The target is the TRUD domain of tRNA pseudouridine synthase D from Thermus thermophilus.

Target sequence: GVPNYYGPQRFGLGGLNPVRGYKLVKEGKGRGSPWLKRFLIGSLQSLLFNDWVALRMALGLYDRVVPGDWAKKHATGGEFLVEDPGEAERALRLEISATGPLFGKKYPEAQGEARAIEDEVLARYGLKREEFRARRGARRPIRV

Starting antibody Fv, with heavy (HC) and light (LC) chains each numbered sequentially: VH: QVQLQESGPGLVKPSETLSLTCTVSGFSITGAIWHWVRQAPGKGLEWLGVIHPFLNINYNTPFTSRLTISVDTSKNQFSLKLSSVTAADTAVYYCAREDYVVLDHWGQGTLVTVSS VL: EIVLTQSPDFQSVTPKEKVTITCRASQSVAYFLHWYQQKPDQSPKLLIKHRSTLESGIPSRFSGSGSGTDFTLTINSLEAEDAATYYCQQSLKGKGTFGQGTKLEIK

The two are predicted to dock like this:
Amino acid sequence: GVPNYYGPQRFGLGGLNPVRGYKLVKEGKGRGSPWLKRFLIGSLQSLLFNDWVALRMALGLYDRVVPGDWAKKHATGGEFLVEDPGEAERALRLEISATGPLFGKKYPEAQGEARAIEDEVLARYGLKREEFRARRGARRPIRV
Amino acid sequence: QVQLQESGPGLVKPSETLSLTCTVSGFSITGAIWHWVRQAPGKGLEWLGVIHPFLNINYNTPFTSRLTISVDTSKNQFSLKLSSVTAADTAVYYCAREDYVVLDHWGQGTLVTVSS
Amino acid sequence: EIVLTQSPDFQSVTPKEKVTITCRASQSVAYFLHWYQQKPDQSPKLLIKHRSTLESGIPSRFSGSGSGTDFTLTINSLEAEDAATYYCQQSLKGKGTFGQGTKLEIK
């Protein structure tokens, strides 16, 4: 498998789309159509997902799952909450992978230490989950 | 090679503002996360504040009313101002770079003495 | 606010002995507990990151362990150059809180 990063086209010229999305989320400022506003906030979500992937790698958790992760089964696409440390062997065999957040509402949220990693990504930007309440959340696998 | 160097006056009078600058070389200041940490003589390390992406600046709680951290991207520098200083603010002041939640590069430190 | 309490505050140690330093957090800090070494008149130096990962260039006699709230730095077969002050640090929620420090001196 390979890391499931969003590519540079998601971030626009000079990488400015996430900055504009940030301003929309924090300040309510922005010009453009409703579609452009959704696109800019989506660019911020993608940046946060990429940071989550990078943080998992730095922690040595790229090819691991921990209790509280939502894992994705590669064979079926099914997602489940990891409760049993025994699932780690399945991750090493590439049968399952950890998933990261596209922050928003009404999606499976990580728990425990897995959630703490996601909280750290938000804290870097002074962001809270509630600030993405206009967007539906999702899980995205760390690798494909 | 990333290098950080603190600079500023070594002596500050009580009630005045302590002002320091960290000059970063070998790396763009916009590409990382930057901290200020201090250490009073004979005492432990005390975290002061951090600059996160998008200029999200956070301060250690006791310092929120007196401390200002700022960035000058054109000079590749970030700065600290601590107002209304007392002798308790005498310390070695360090700037540091964060790499994924750890402080992996530190400046040499600069002693600031608060005295009449 | 998360408080880190190190133990002991000070220890006089003999070369070649095993040394254990503890750090207790007032709340779980997950993977966000790190260890630094500071020799007299020097800047702090990163030793252990993310609970137990040895930083590049650090001798293998240093190791970190623990989870949740209780963490340990171990020096196997202490060398004279290891005389220093050791700090734990937590970095949860964009903060950088340090423990009070543990000073090791050679007997």

Every structure and binding outcome here comes from prediction, not measurement.

## Mutant 1

HC I33S + LC K93N boosts predicted binding. Ser33 in HC CDR1 only grazes target Arg124, as isoleucine does, and Asn93 in LC CDR3 keeps a backbone hydrogen bond to target Glu120. The contacts do not explain the gain. Both changes carry forward.

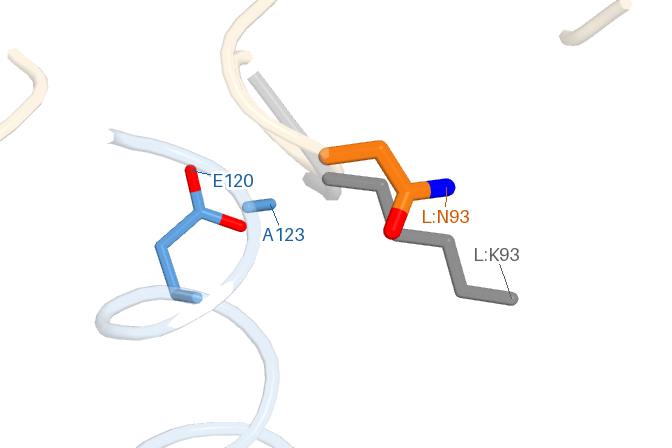
LC K93N near target Glu120 and Ala123, with the old side chain gray, the new one orange and target residues blue. In every panel, a dashed line is a polar contact in that particular model; only those that persist from model to model count as bonds in the text.

## Mutant 2

With HC S33Y + HC H52Y + LC G94V, the binder is expected to bind less strongly. HC Tyr33 packs against target Arg124 and hydrogen-bonds to its backbone, and LC Val94 reaches it too, but HC Tyr52 loses histidine's contact there. HC Phe54 also leaves target Val19 and Tyr22, so the added bulk may displace HC CDR2. The changes are dropped.

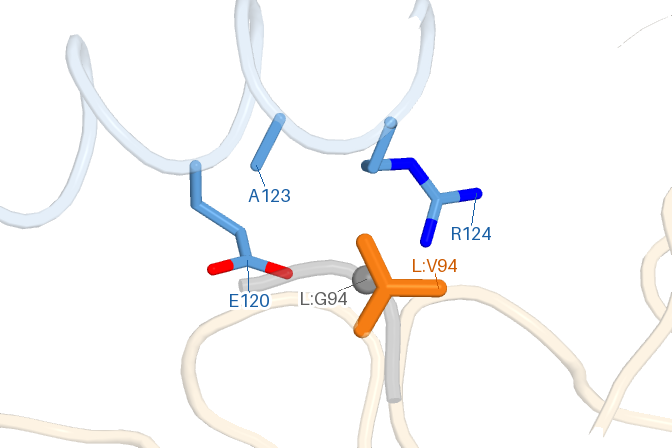
LC G94V beside target Glu120, Ala123 and Arg124.

## Mutant 3

HC N56H + LC L92Q may make the binder slightly more potent than the best design so far, by prediction. HC His56 gives up asparagine's hydrogen bonds to the target backbone at Ala123 and Arg124, and lies against target Tyr125 and Gly126, a surface that may suit a flat ring. LC Gln92 remains peripheral. Both changes are kept, though neither can be credited alone.

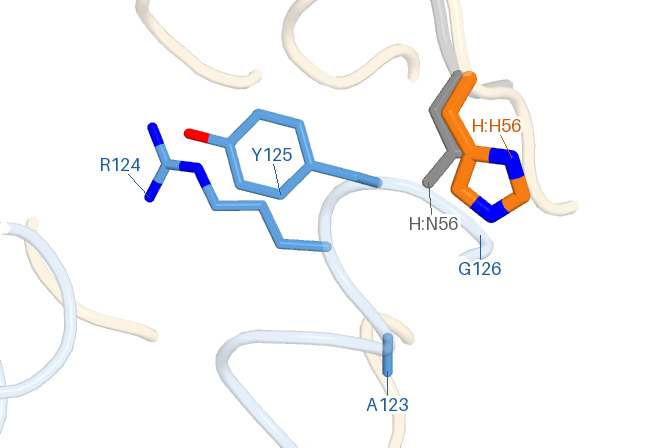
HC N56H beside target Ala123 through Gly126.

## Mutant 4

The HC F54Y + LC S52T mutant is modelled to associate about as readily as the best design so far. HC Tyr54 retains phenylalanine's contacts with target Pro18, Val19, Tyr22 and Tyr125, though not Leu47, suggesting that either ring suits this hydrophobic patch. LC position 52 has no lasting contact either way. Neither change is kept.

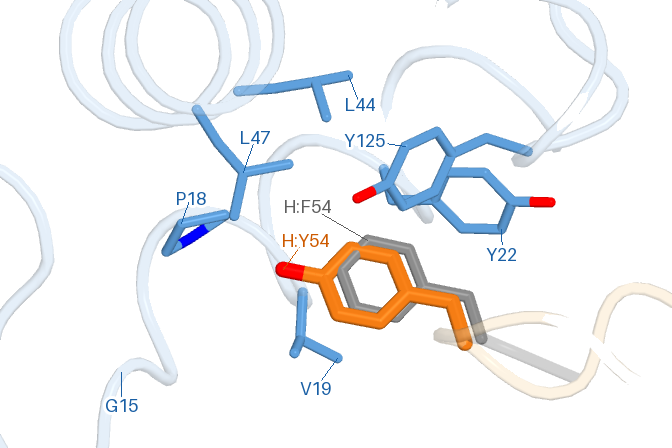
HC F54Y among target Pro18, Val19, Tyr22, Leu47 and Tyr125.

## Mutant 5

The bottom line on HC Y100N + LC N93K is that predicted binding is essentially unaffected. The smaller Asn100 in HC CDR3 loses target Ala54 but still meets Leu55 and Ala58 on the same helix. LC position 93 bonds to target Glu120 through its backbone, which may explain its tolerance. The design stays as it is.

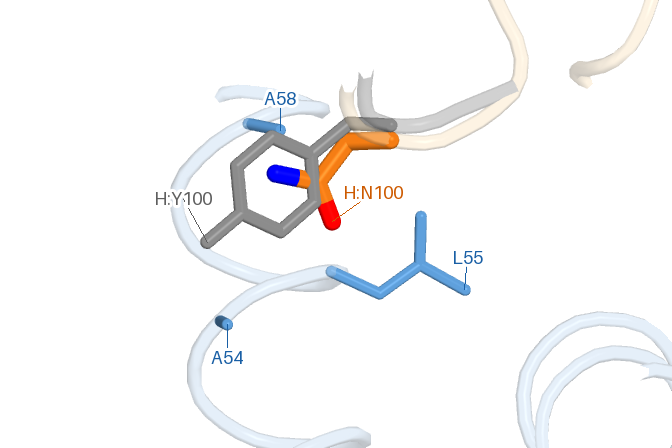
HC Y100N beside target Ala54, Leu55 and Ala58.

## Mutant 6

HC S33I + HC P53E does not appreciably alter computed binding. HC Ile33, like serine, just brushes target Arg124. HC Glu53 keeps proline's contact with that arginine, adds a hydrogen bond between their backbones and reaches target Tyr125. The extra contacts bring no net benefit, and the pair is set aside.

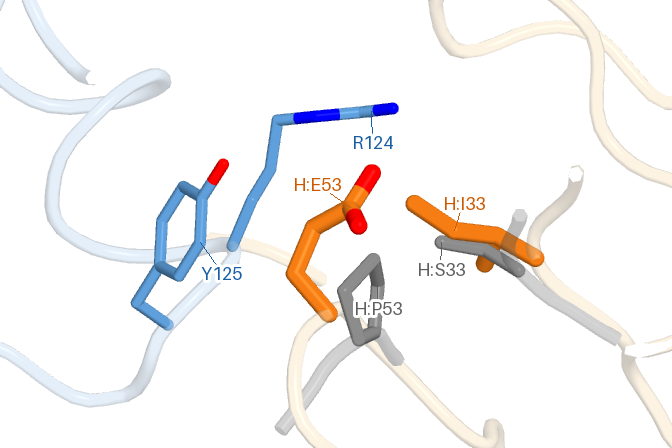
HC S33I + HC P53E near target Arg124 and Tyr125.

## Mutant 7

Given HC H52Q + LC G94K, the binder is predicted to hold the target less strongly. HC Gln52 adds a hydrogen bond to the backbone of target Arg124. LC Lys94, however, loses glycine's backbone bond to target Glu120 and brings a positive charge close to that same arginine. Repulsion may contribute, and neither change is retained.

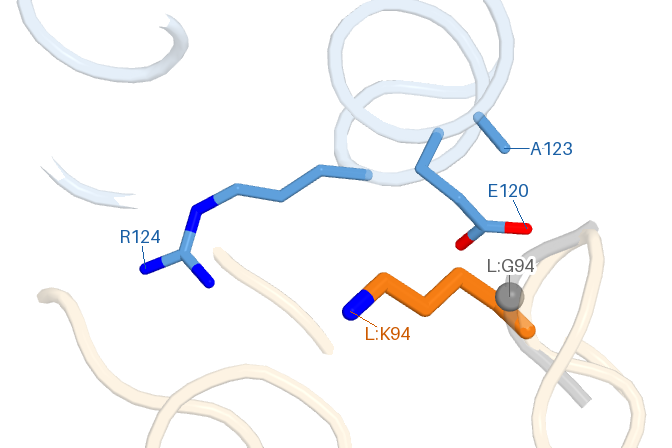
LC G94K beside target Glu120, Ala123 and Arg124.

## Mutant 8

HC P53K + LC A30N is expected to render the binder less potent. HC Lys53 trades proline's contact with target Arg124 for a salt bridge to target Asp51, while HC Phe54 loses target Pro18, Val19 and Tyr22. LC Asn30 only skims target Glu113, where alanine rests against it. The salt bridge may come at the expense of hydrophobic packing. Both changes are dropped.

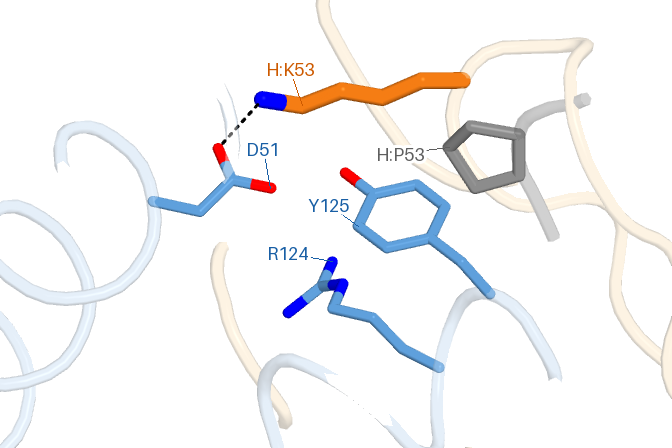
HC P53K with target Asp51, Arg124 and Tyr125.

## Mutant 9

The HC S33Y + HC H56Q + LC A30E mutant is predicted to associate far less readily, and is discarded. It cannot be placed reliably on the target, so contacts offer no explanation. One possibility is that LC Glu30 repels target Glu113, which the original alanine touches.

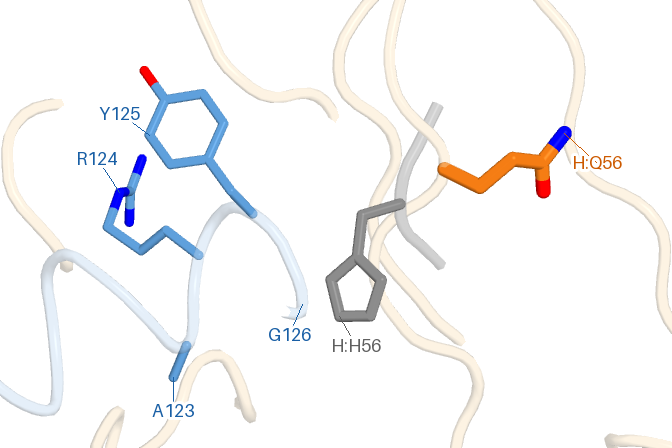
HC H56Q with target Ala123 through Gly126.

## Mutant 10

For HC I57T + HC V101G + LC Q92F, the computed verdict is little change in binding. HC Gly101 loses valine's contact with target Glu120, while LC Phe92 settles against target Ala116, perhaps compensating. HC position 57 makes no stable contact with either side chain. None carries forward.

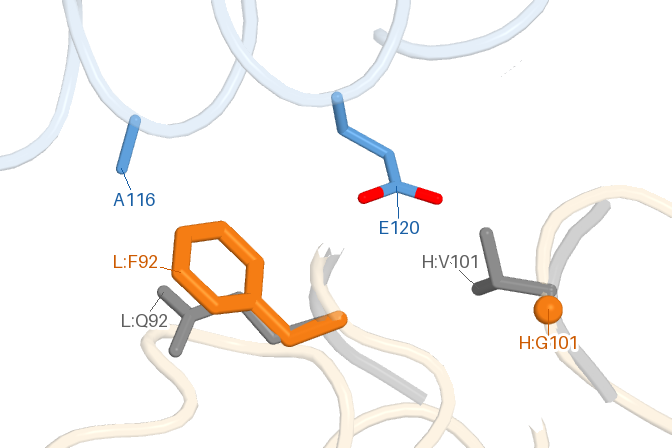
HC V101G + LC Q92F near target Ala116 and Glu120.

## Mutant 11

HC F54V + HC H56W reduces predicted binding. HC Val54 still touches target Tyr22 and Tyr125 but no longer reaches Pro18, Val19 or Leu47. HC Trp56 keeps histidine's partners, so an underfilled hydrophobic patch is the likelier cause, although the changes are not separated. Neither is kept.

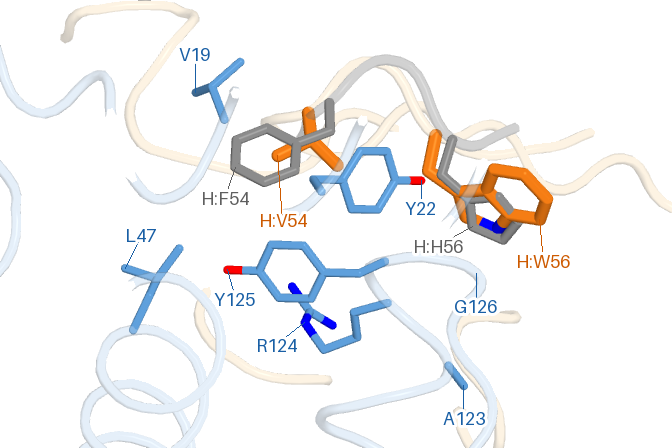
HC F54V + HC H56W with target Val19, Tyr22, Leu47, Tyr125 and Gly126.

## Mutant 12

With HC V101H + LC R51Q, the binder is expected to bind about as strongly. HC His101 lies against target Glu120, as valine does. LC Gln51 forfeits the salt bridge to target Glu113, but LC Tyr31 gains a hydrogen bond to that glutamate, possibly offsetting the loss. The best design so far stands.

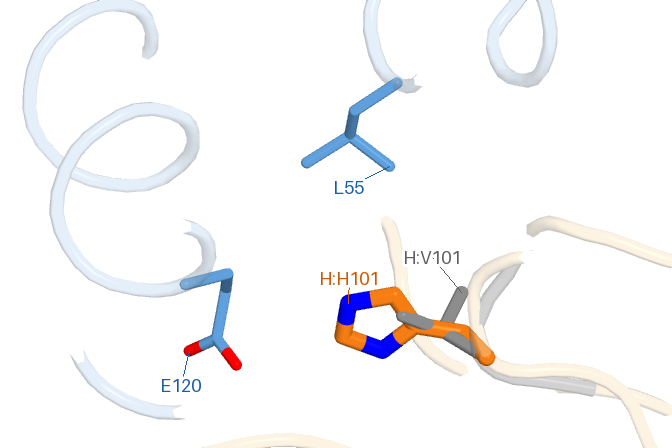
HC V101H near target Leu55 and Glu120.

## Mutant 13

HC F54Q + LC F32N + LC G94K is predicted to leave the binder far less potent, and is not kept. No dependable binding geometry emerges. Polar amides replace the rings that meet the target's hydrophobic patch and Glu120, and LC position 94 again takes a positive charge. Any of these could contribute.

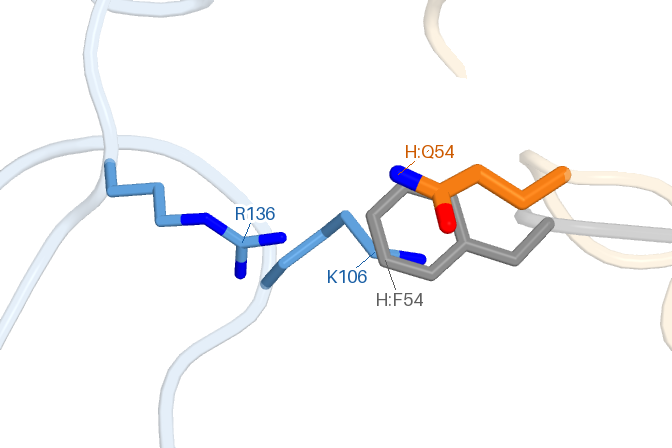
HC F54Q, with the old binder laid onto the new pose, near target Lys106 and Arg136.

## Mutant 14

The HC H52E + HC F54I mutant is modelled to associate far less readily. HC Glu52 touches target Arg124, as histidine does, without forming a salt bridge. HC Ile54, like valine, loses target Pro18, Val19 and Leu47, suggesting that a branched aliphatic side chain cannot cover the patch as a ring does. The contacts do not explain why the drop exceeds that of mutant 11. Both changes are dropped.

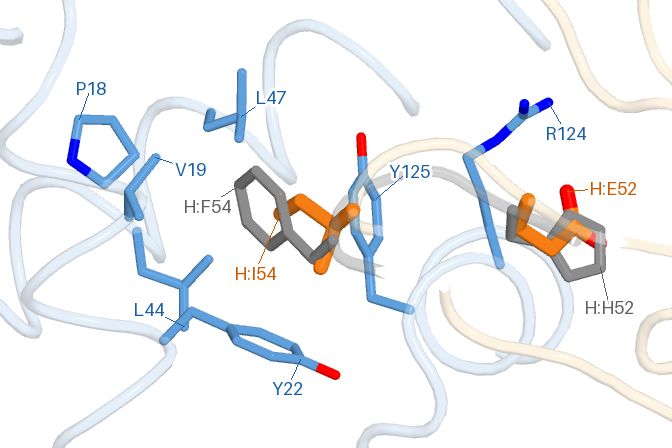
HC H52E + HC F54I with target Pro18, Val19, Tyr22, Leu47, Arg124 and Tyr125.

## Mutant 15

The bottom line on HC F54Y + HC D99L + HC V101T is slightly improved predicted binding. HC Tyr54 covers the same patch as phenylalanine, and HC Thr101 keeps valine's contact with target Glu120. HC position 99 has no lasting target contact, but removing its charge may help neighboring HC Glu98, which now forms a salt bridge with target Arg124. All three carry forward, with no single change isolated as the cause.

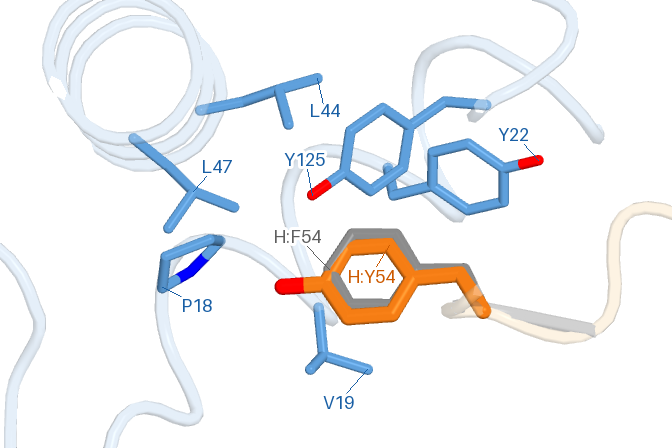
HC F54Y among target Pro18, Val19, Tyr22, Leu47 and Tyr125.

## Mutant 16

HC Y54F + HC T101N leaves computed binding about the same. HC Phe54 keeps tyrosine's contacts, and HC Asn101 replaces packing against target Glu120 with a hydrogen bond. The HC Glu98 salt bridge disappears without evident cost. The best design so far is unchanged.

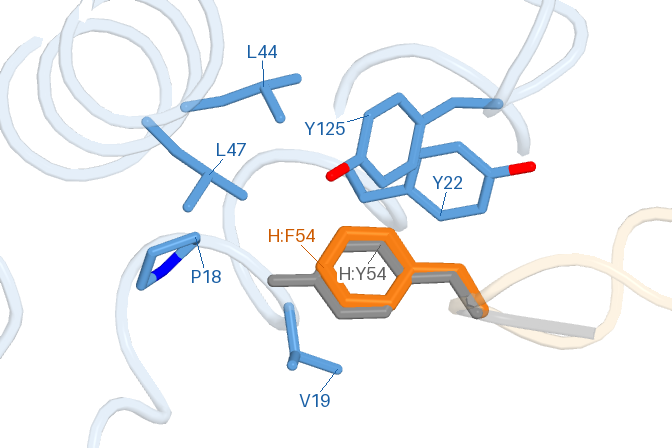
HC Y54F among target Pro18, Val19, Tyr22, Leu47 and Tyr125.

## Mutant 17

Given HC Y54F + HC E98N, the binder is predicted to bind about as strongly. The rings again make matching contacts. HC Asn98 loses the salt bridge to target Arg124, while HC His56 gains a hydrogen bond to the backbone of target Gly126. The bridge therefore seems dispensable, and a doubtful explanation for mutant 15. Neither change is kept.

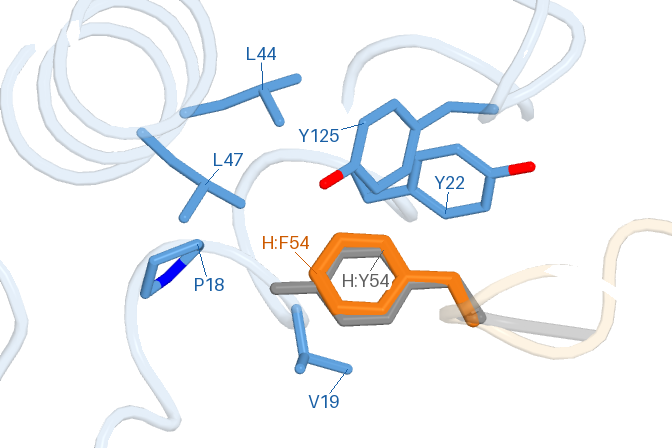
HC Y54F with target Pro18, Val19, Tyr22, Leu44, Leu47 and Tyr125.

## Overall best design

Mutant 15 is the best overall, with far better predicted binding than the start and a confidently modelled interface. It carries HC I33S + HC F54Y + HC N56H + HC D99L + HC V101T + LC L92Q + LC K93N.

Its sequence: VH: QVQLQESGPGLVKPSETLSLTCTVSGFSITGASWHWVRQAPGKGLEWLGVIHPYLHINYNTPFTSRLTISVDTSKNQFSLKLSSVTAADTAVYYCARELYTVLDHWGQGTLVTVSS VL: EIVLTQSPDFQSVTPKEKVTITCRASQSVAYFLHWYQQKPDQSPKLLIKHRSTLESGIPSRFSGSGSGTDFTLTINSLEAEDAATYYCQQSQNGKGTFGQGTKLEIK

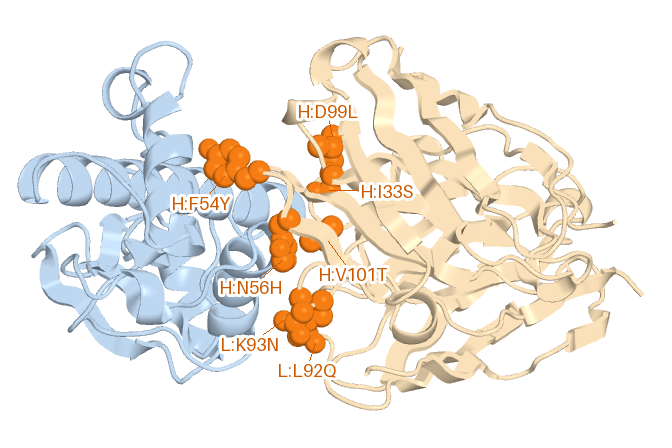
The whole complex, with the target pale blue, the binder pale orange and side chains that differ from the start as orange spheres.

## What the target wants

The predictions favor an aromatic ring, phenylalanine or tyrosine, at HC position 54, spanning target Pro18, Val19, Tyr22, Leu47 and Tyr125. Around target Ala123 to Gly126, they favor histidines at HC positions 52 and 56, with a small serine at HC position 33. LC Gly94 and LC Asn93 hold target Glu120 through their backbones.

HC Tyr100 and LC His50 cover the target helix from Ala54 to Leu59, with LC Tyr31 and LC Phe32 linking it to the helix bearing Glu113 and Glu120, though the need for these rings is not established. HC position 101 accepts varied side chains, and the salt bridges from HC Glu98 and LC Arg51 each appear replaceable.

The predictions disfavor mutants that remove the ring at HC position 54, replace HC His52 or LC Gly94, or put tyrosine at HC position 33, lysine at HC position 53 or a polar side chain at LC position 30. Each of these appears only alongside other changes, so individual blame remains an inference. Above all, new contacts do not seem worth pulling the HC position 54 ring off its hydrophobic patch.